Nanobody substitutions against a Burkholderiales FMN-dependent NADH:quinone oxidoreductase

Target oxidoreductase: MKLLHLTFSPRGENSESTQLSQAIVDQLCNQYSISHITSRDWRLHATSAIDANYATALSSAARSSDEGLSYEGSLEESERLICELEEADMVVIGTPMHNFTVPATLKTWIDLVVRVNRSFTITPSGKVGTLSNKPVYIAIAAGGFFGSEQSRQPDFLTPYLKAILGTIGLHDLRFFSAQGMALDISKVKVQRQKALDRITSIGTEIIESEGT

Starting nanobody, numbered sequentially along its chain: QVQLQESGGGLVQAGGSLRLSCAASGRTSSIGGMGWFRQAPGKEREFVATINPSGSTAYYTDSVKGRFTISRDNAKNTVYLQMNSLKPDDTAVYYCAALPRGYTYTLNERDYAYWGQGTQVTVSS

The two are predicted to dock like this:
Amino acid sequence: MKLLHLTFSPRGENSESTQLSQAIVDQLCNQYSISHITSRDWRLHATSAIDANYATALSSAARSSDEGLSYEGSLEESERLICELEEADMVVIGTPMHNFTVPATLKTWIDLVVRVNRSFTITPSGKVGTLSNKPVYIAIAAGGFFGSEQSRQPDFLTPYLKAILGTIGLHDLRFFSAQGMALDISKVKVQRQKALDRITSIGTEIIESEGT
Amino acid sequence: QVQLQESGGGLVQAGGSLRLSCAASGRTSSIGGMGWFRQAPGKEREFVATINPSGSTAYYTDSVKGRFTISRDNAKNTVYLQMNSLKPDDTAVYYCAALPRGYTYTLNERDYAYWGQGTQVTVSS
């Protein structure tokens, strides 16, 4: 099986979200025969601004200019990232929650992989994704609490990811969160352990019928 | 420009050990994770091991698990492959490879941007 691991924290390997996502990768390797893994740290990627060629291609969705369109820069990178996502059997994402939602680096990746007439098409009944559905494991770290009655802040990350990844055909999103990471150490340890406990159950329930 | 120089290859009896070294020089800030590949005569180059930039995460091909250990010394910009319990099937040219910045590790040869010249390892029966 092929695994794609993507991390988006500015703190890299020292971040809670990256460490939590690596724990998911390790659990998947324990449960499945993983022959290929690619791990990208988007903190270390050069910030790819959406360039003029890419913007032109998106705005001209129904139109193709044979002479004015170049598959260089952002468009070439977009194609590489989409191919990488298509080839993967499972995806693991580690991300912090910044300002109630995804960090800039994750938004940049999303803007490069969500592309009209490549990862989704427009039909009379709406947008239809072109990617085959696959498990997407999402590890989230947040300083505060969200998405529960204990919540002190809104969650715009989870519904956004469901909507935008669903647009390209990815509907099996599995969320694992470590919340309250700005609290005292004892509370942080409890929250981290809760997330790890959920991770250790990955793959224990899929043995029965799929045969993978 | 990144340059990779392997050393430590040679002839060894089956069951023996070797330690390969790979020193990175030049624009080492352009490097992400690093790995080892090998190519036996008449075969395609195959993945052996990969290690992330901090050295905290490593992966191995199945045929070397438990016998080979990849490690790194970032102060020296050097990656090592400790090869124990060597078998005649381990005979190959061993290549050090480095990922571009942004890749922390990968098993996929096509992701590696920088390659060394290779060092011969010969395991006699």

All structures and effects described here were computed, and none was measured.

1. The first mutant combined Asn52Ala, Tyr59Thr and Tyr103Asp. In the binder's CDR2, Asn52 had hydrogen-bonded to target Glu13, while Tyr59 bonded to target Gln22 and rested on Ile37. In CDR3, Tyr103 had lain against target Thr38 and Arg40, bonding to the latter. The mutant ranked worse than the start. Asp103 formed a salt bridge with Arg40, but Ala52 and Thr59 made little contact, and binder Thr104 lost some bonds to target Ser39. The new charge pair apparently could not repay those losses.

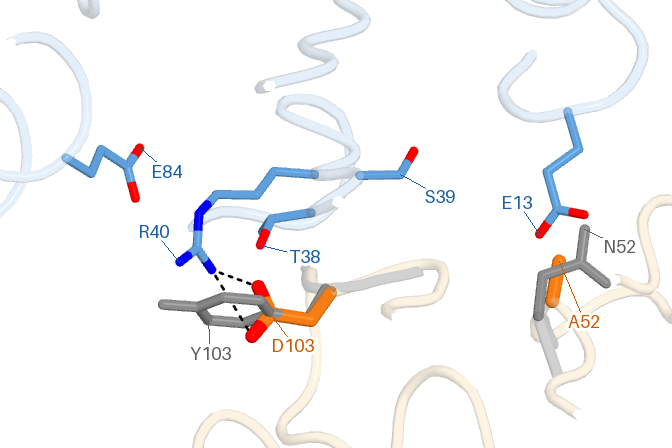
Tyr103Asp and Asn52Ala near target Arg40 and Glu13, with old side chains gray, new ones orange and target residues blue. These views use one predicted model apiece and draw its polar contacts as dashes; some don't hold up in repeat predictions, and the text doesn't count them.

2. Tyr105Phe, Asn108Asp and Asp111Asn changed CDR3. Tyr105 had hydrogen-bonded to target His5 and Gln22, packed against Ile37 and Ser39, and paired backbones with Ser39. Asn108 and Asp111 had both bonded to target Thr38. Predicted affinity fell sharply, and the binder could not be placed reliably, which left the responsible substitution unclear.

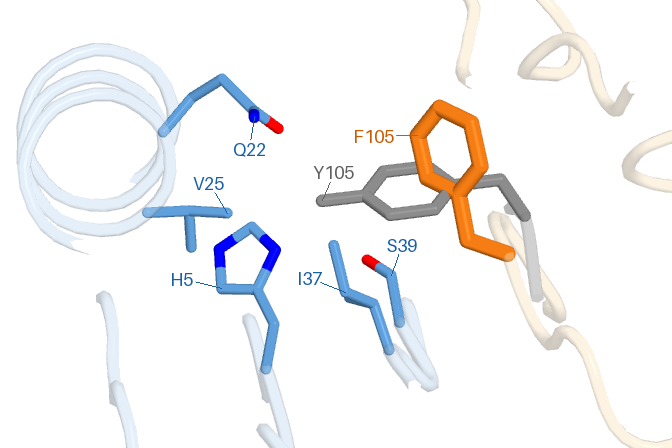
Tyr105Phe, laid onto the earlier design's pose, near target His5, Gln22 and Ser39.

3. Gly102Ser and Leu107Arg altered two CDR3 residues whose backbones bonded to those of target Asp41 and Ile37, respectively. Leu107 had also touched target His36. The pair was predicted to be harmless but brought no gain and was not kept. Ser102 reached target His45, and Arg107 traded the His36 contact for a bond to the backbone of target Ile34. Both backbone pairings survived, which probably explains the tolerance.

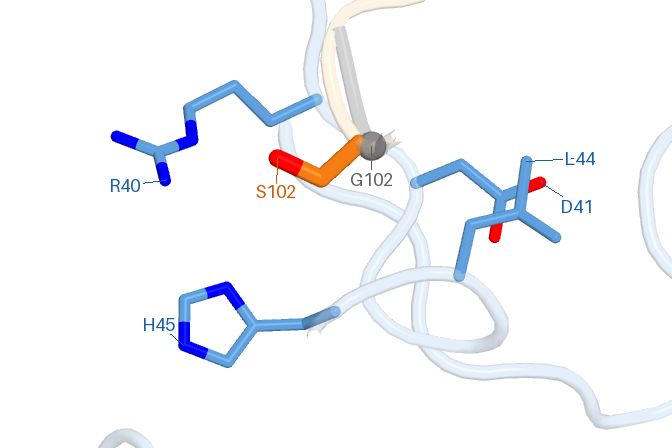
Gly102Ser beside target Asp41 and His45.

4. Asn52His and Gly102Thr, at the positions bonding to target Glu13 and Asp41, came with Thr104Val. Thr104 had made several hydrogen bonds to target Ser39 and leaned on Asp41. This was a far poorer predicted binder, with no dependable pose. Valine resembles threonine in shape but lacks its hydroxyl, so lost bonding to Ser39 is a plausible cause, though it was not isolated.

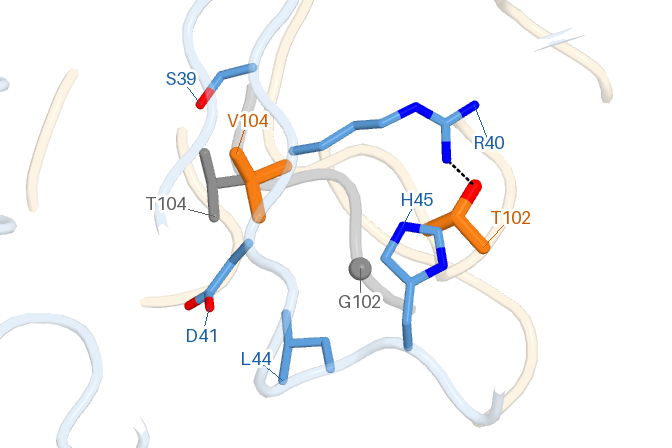
Thr104Val and Gly102Thr near target Ser39, Arg40 and Asp41.

5. Arg101Leu replaced a CDR3 residue that lay against target Leu44. Predicted affinity held steady, and the starting design stayed in place. Leucine made the same contact, suggesting that arginine had contributed through its hydrocarbon stem more than its charge.

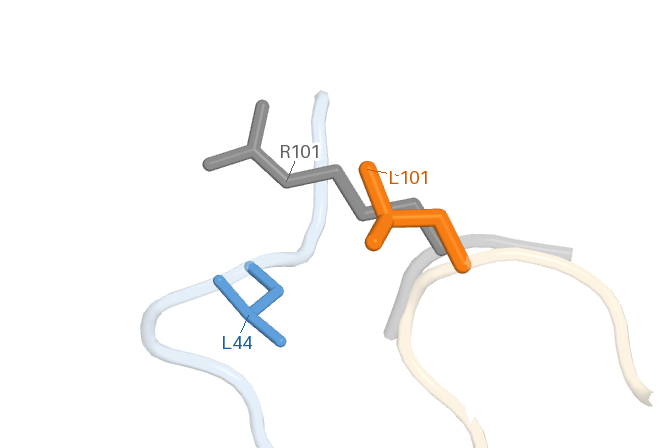
Arg101Leu beside target Leu44.

6. Tyr103Lys, Thr104Tyr and Leu107Ser changed side chains lying along the target strand from His36 to Asp41. The mutant came out far behind in the prediction, and no trustworthy complex emerged. Lysine may have been repelled by target Arg40, tyrosine may have been too bulky beside Ser39, and serine offered less packing surface than leucine.

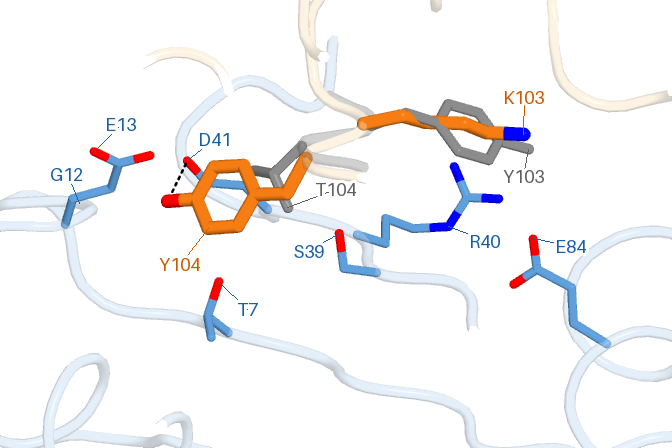
Thr104Tyr and Tyr103Lys near target Ser39, Arg40 and Asp41.

7. Asn108His and Asp111Gly replaced two hydrogen-bond partners of target Thr38. Asn108 had also touched target His36, and Asp111 had sat near the like charge of target Glu84. The pair was predicted to be harmful. His108 still met His36, but both bonds to Thr38 disappeared, as did packing by binder Arg101 and Leu107. Any relief from charge repulsion seems to have been outweighed.

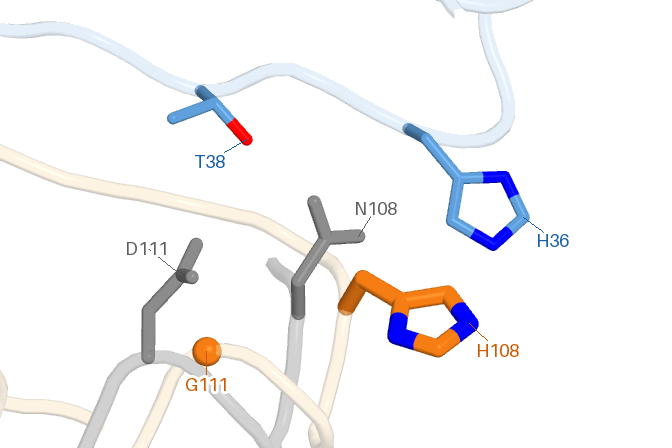
Asn108His and Asp111Gly near target His36 and Thr38.

8. Tyr59Ile, Tyr103Asp and Leu107Trp were tried together. The old residues had contacted target Gln22 and Ile37, Thr38 and Arg40, and His36 and Ile37, respectively. The mutant ranked far worse and had no reliable pose. Reshaping two neighbors of Ile37 at once may have spoiled the fit, although Asp103 could also have contributed.

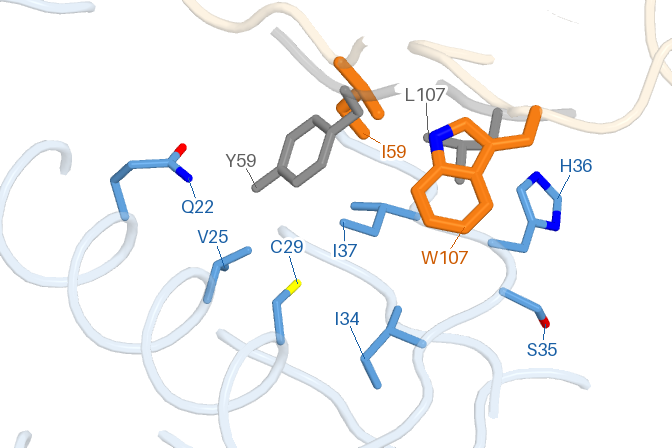
Tyr59Ile and Leu107Trp near target Gln22, His36 and Ile37.

9. Tyr59Trp enlarged the ring beside target Gln22 and Ile37, while Thr106Leu replaced a residue bonded to target Thr38 and the Ile37 backbone. Predicted affinity dropped steeply, and the binder's position became uncertain. Both substitutions removed a hydroxyl and added bulk, either of which could have disrupted these polar contacts.

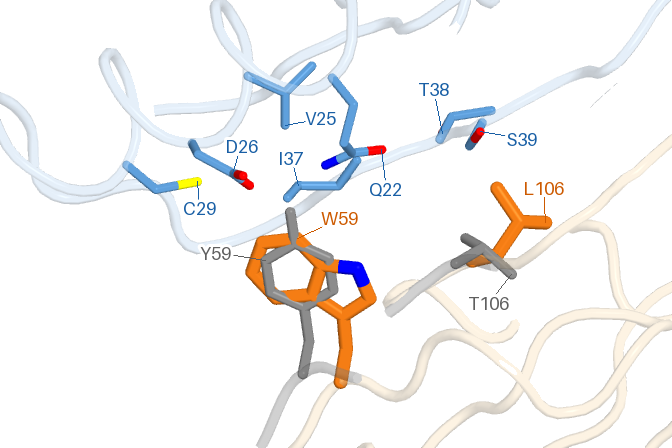
Tyr59Trp and Thr106Leu near target Gln22, Ile37 and Thr38.

10. Ser56Thr added a methyl group to a CDR2 residue that hydrogen-bonded to target Glu13. The ranking was essentially unchanged, and the substitution was not kept. Thr56 only grazed Glu13, so this bond appeared dispensable, perhaps because binder Asn52 and Ser54 engaged the same glutamate.

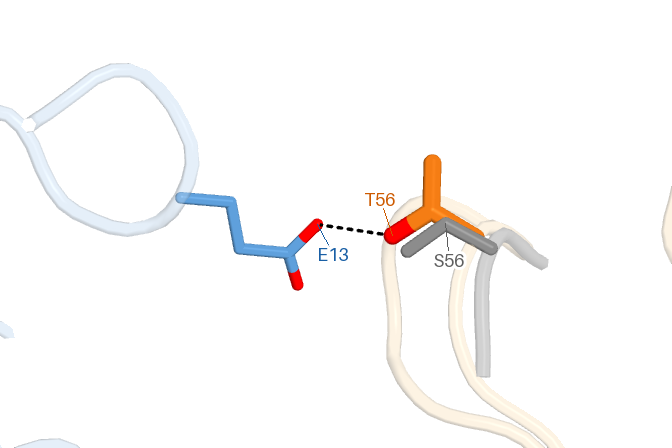
Ser56Thr beside target Glu13.

11. Ser56Thr, facing target Glu13, returned with Tyr103Arg, which replaced the ring lying on target Thr38 and Arg40. The result was a much poorer predicted binder without a credible pose. Since Ser56Thr alone had been harmless, Arg103 was the likely cause, possibly through repulsion from Arg40.

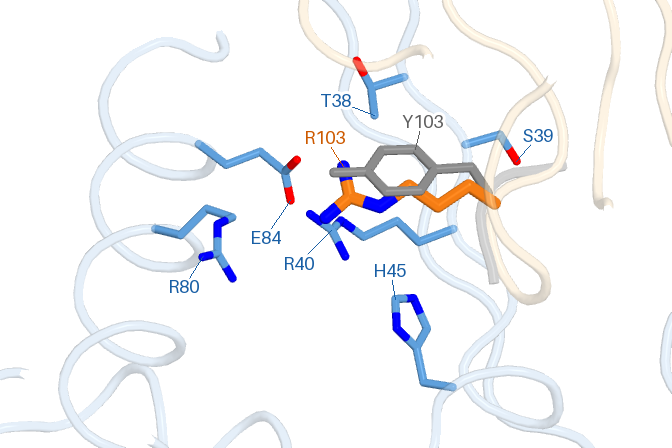
Tyr103Arg, laid onto the earlier design's pose, near target Arg40, Arg80 and Glu84.

12. Tyr103Leu put an aliphatic side chain in place of that same ring on target Thr38 and Arg40. It came out level in the prediction and was not carried forward. Leu103 lost the hydrogen bond and the Thr38 contact but still lay against Arg40, suggesting that nonpolar packing there mattered more than the hydroxyl.

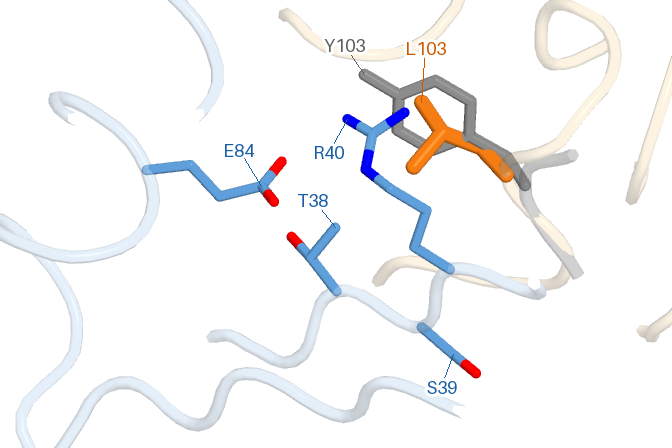
Tyr103Leu near target Thr38 and Arg40.

13. Asn52Arg, Gly102Lys and Tyr103Asn replaced partners of target Glu13, Asp41 and Arg40, respectively. The combination was predicted to be very harmful and gave no interpretable complex. An added positive charge near Arg40, lost packing at binder position 103 and crowding at position 52 were all possible causes.

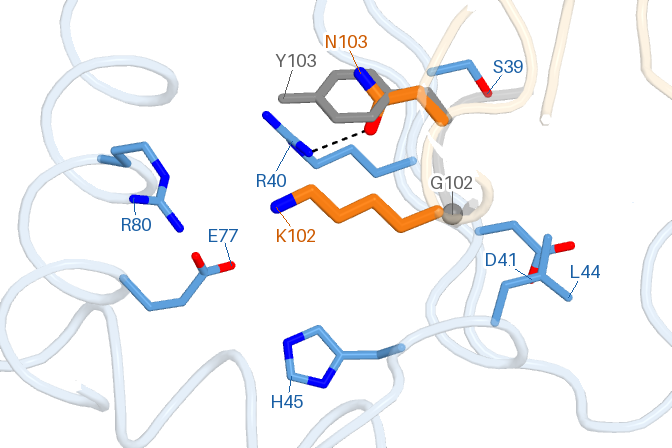
Gly102Lys and Tyr103Asn near target Arg40, Asp41 and His45.

14. Ile31Ser changed a CDR1 residue with no consistent target contact, and Tyr105His shortened the side chain that reached target His5, Gln22 and Ile37. Predicted affinity rose, making this the best design so far. His105 gave up those three contacts but kept its packing and backbone bond with target Ser39. Ser31 just brushed target Leu44, binder Tyr103 gained contact with target Glu84, and binder Asn108 left target His36. Tyrosine's side-chain bonds at 105 were evidently not essential, but the contacts did not clearly explain the gain.

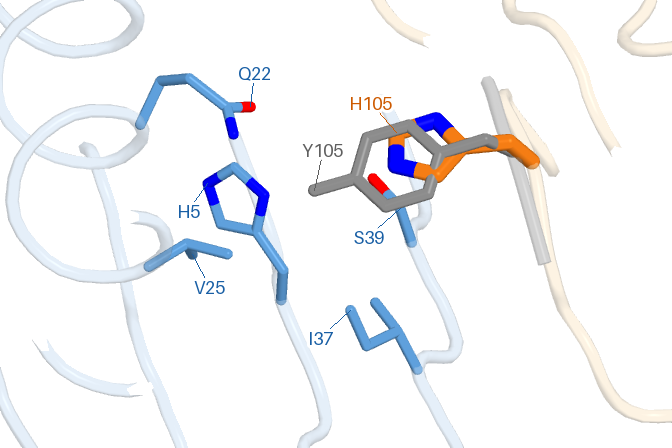
Tyr105His near target His5, Gln22 and Ser39.

15. On the design carrying Ser31 and His105, Thr106Ser removed a methyl group from a residue that bonded to target Thr38 and the Ile37 backbone and also packed against Thr38. The mutant ranked better and became the best design so far. Ser106 retained only the Ile37 bond, while binder Asn108 regained contact with target His36. A smaller side chain that kept the hydroxyl may have let the loop settle more comfortably.

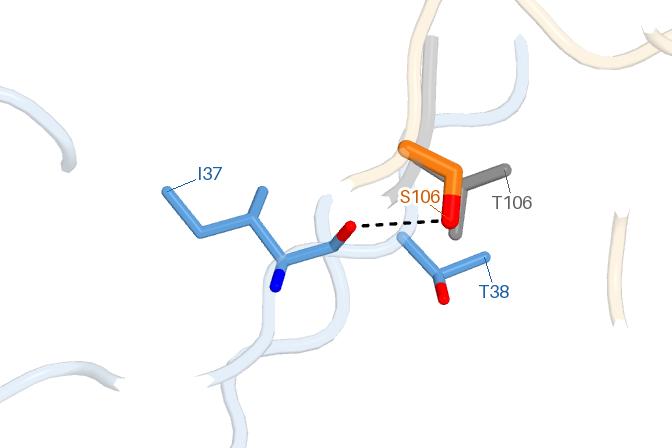
Thr106Ser beside target Ile37 and Thr38.

16. Arg101Leu, Gly102Thr and Leu107Met were added to that design. There, Arg101 only skimmed target Leu44, Gly102 paired backbones with target Asp41, and Leu107 lay on target His36 and Ile37. The mutant came out ahead in the prediction, and all three were kept. Leu101 packed against Leu44, Thr102 bonded to target Arg40 and touched Leu44 and His45, and Met107 extended its packing to target Ser35. Both backbone pairings held, although binder Ser106 lost its Ile37 bond and Asn108 its His36 contact. Broader packing at both ends of this segment probably helped, but no single substitution could be credited.

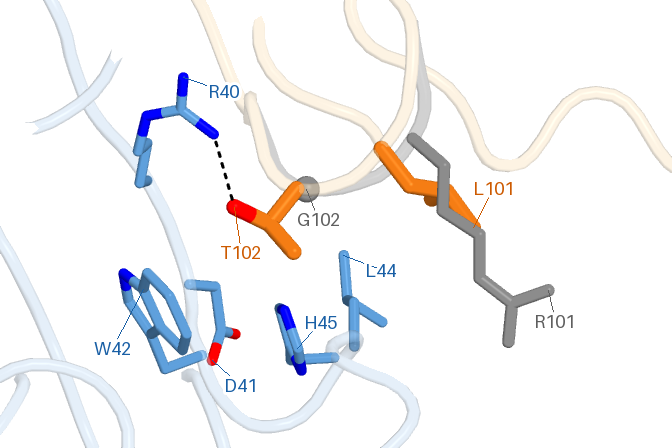
Gly102Thr and Arg101Leu near target Arg40, Leu44 and His45.

17. Ser54Gly, Leu101Ser and Asp111Leu replaced residues that, respectively, bonded to target Glu13, packed against Leu44, and bonded to Thr38 near Glu84. The mutant ranked worse than the best design so far. Gly54 still reached Glu13 through its backbone, but Ser101 hardly met Leu44, Leu111 touched Thr38 without bonding, and binder Met107 left target Ser35. Reduced packing and the missing Thr38 bond were plausible costs.

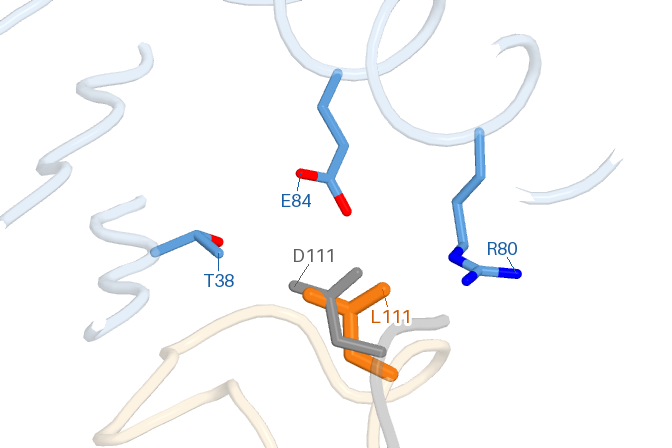
Asp111Leu near target Thr38, Arg80 and Glu84.

The best design overall was mutant 16, a far better predicted binder than the start, with a confidently modelled interface. It carried Ile31Ser, Arg101Leu, Gly102Thr, Tyr105His, Thr106Ser and Leu107Met.

Final sequence: QVQLQESGGGLVQAGGSLRLSCAASGRTSSSGGMGWFRQAPGKEREFVATINPSGSTAYYTDSVKGRFTISRDNAKNTVYLQMNSLKPDDTAVYYCAALPLTYTHSMNERDYAYWGQGTQVTVSS

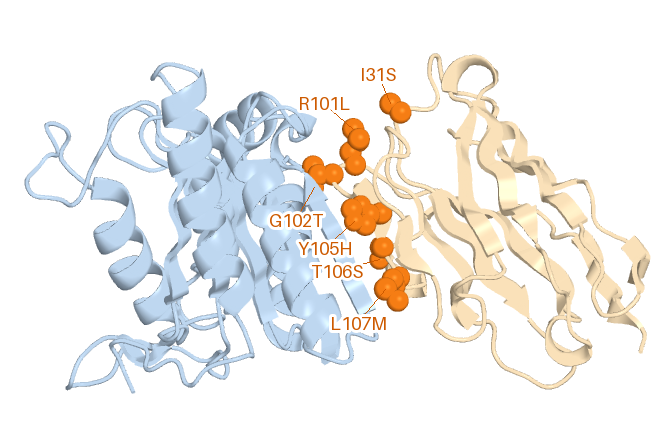
The final complex, with the target pale blue, the binder pale orange and side chains that differ from the start as orange spheres.

The predictions favor a CDR3 that runs along the target's strand, with binder positions 102, 104, 105 and 107 pairing with the backbones of target Asp41, Ser39 and Ile37. Small hydroxyl-bearing residues suit the middle: threonine at 104 and serine at 106, which bonded to target Thr38 in the final model. Histidine fits at 105. At the ends, the favored combination is Leu101 and Thr102 against target Leu44, with Met107 across target Ser35 to Ile37. Position 103 prefers an uncharged side chain, tyrosine or leucine, that can cover target Arg40. The final tyrosine also bonded to target Arg80 and Glu84.

Around this core, the predictions favor keeping small polar CDR2 residues at target Glu13, Tyr59 at target Gln22 and Ile37, and Asp111 at target Thr38 despite the nearby Glu84. Binder Arg110 formed a salt bridge with target Glu87 but was never varied. Positive charge at 103 is best avoided. Replacing Asn52, Tyr59 or Asp111, or putting hydrophobic residues at 104 or 106, also looks unfavorable, though that evidence came only from mutants with several substitutions.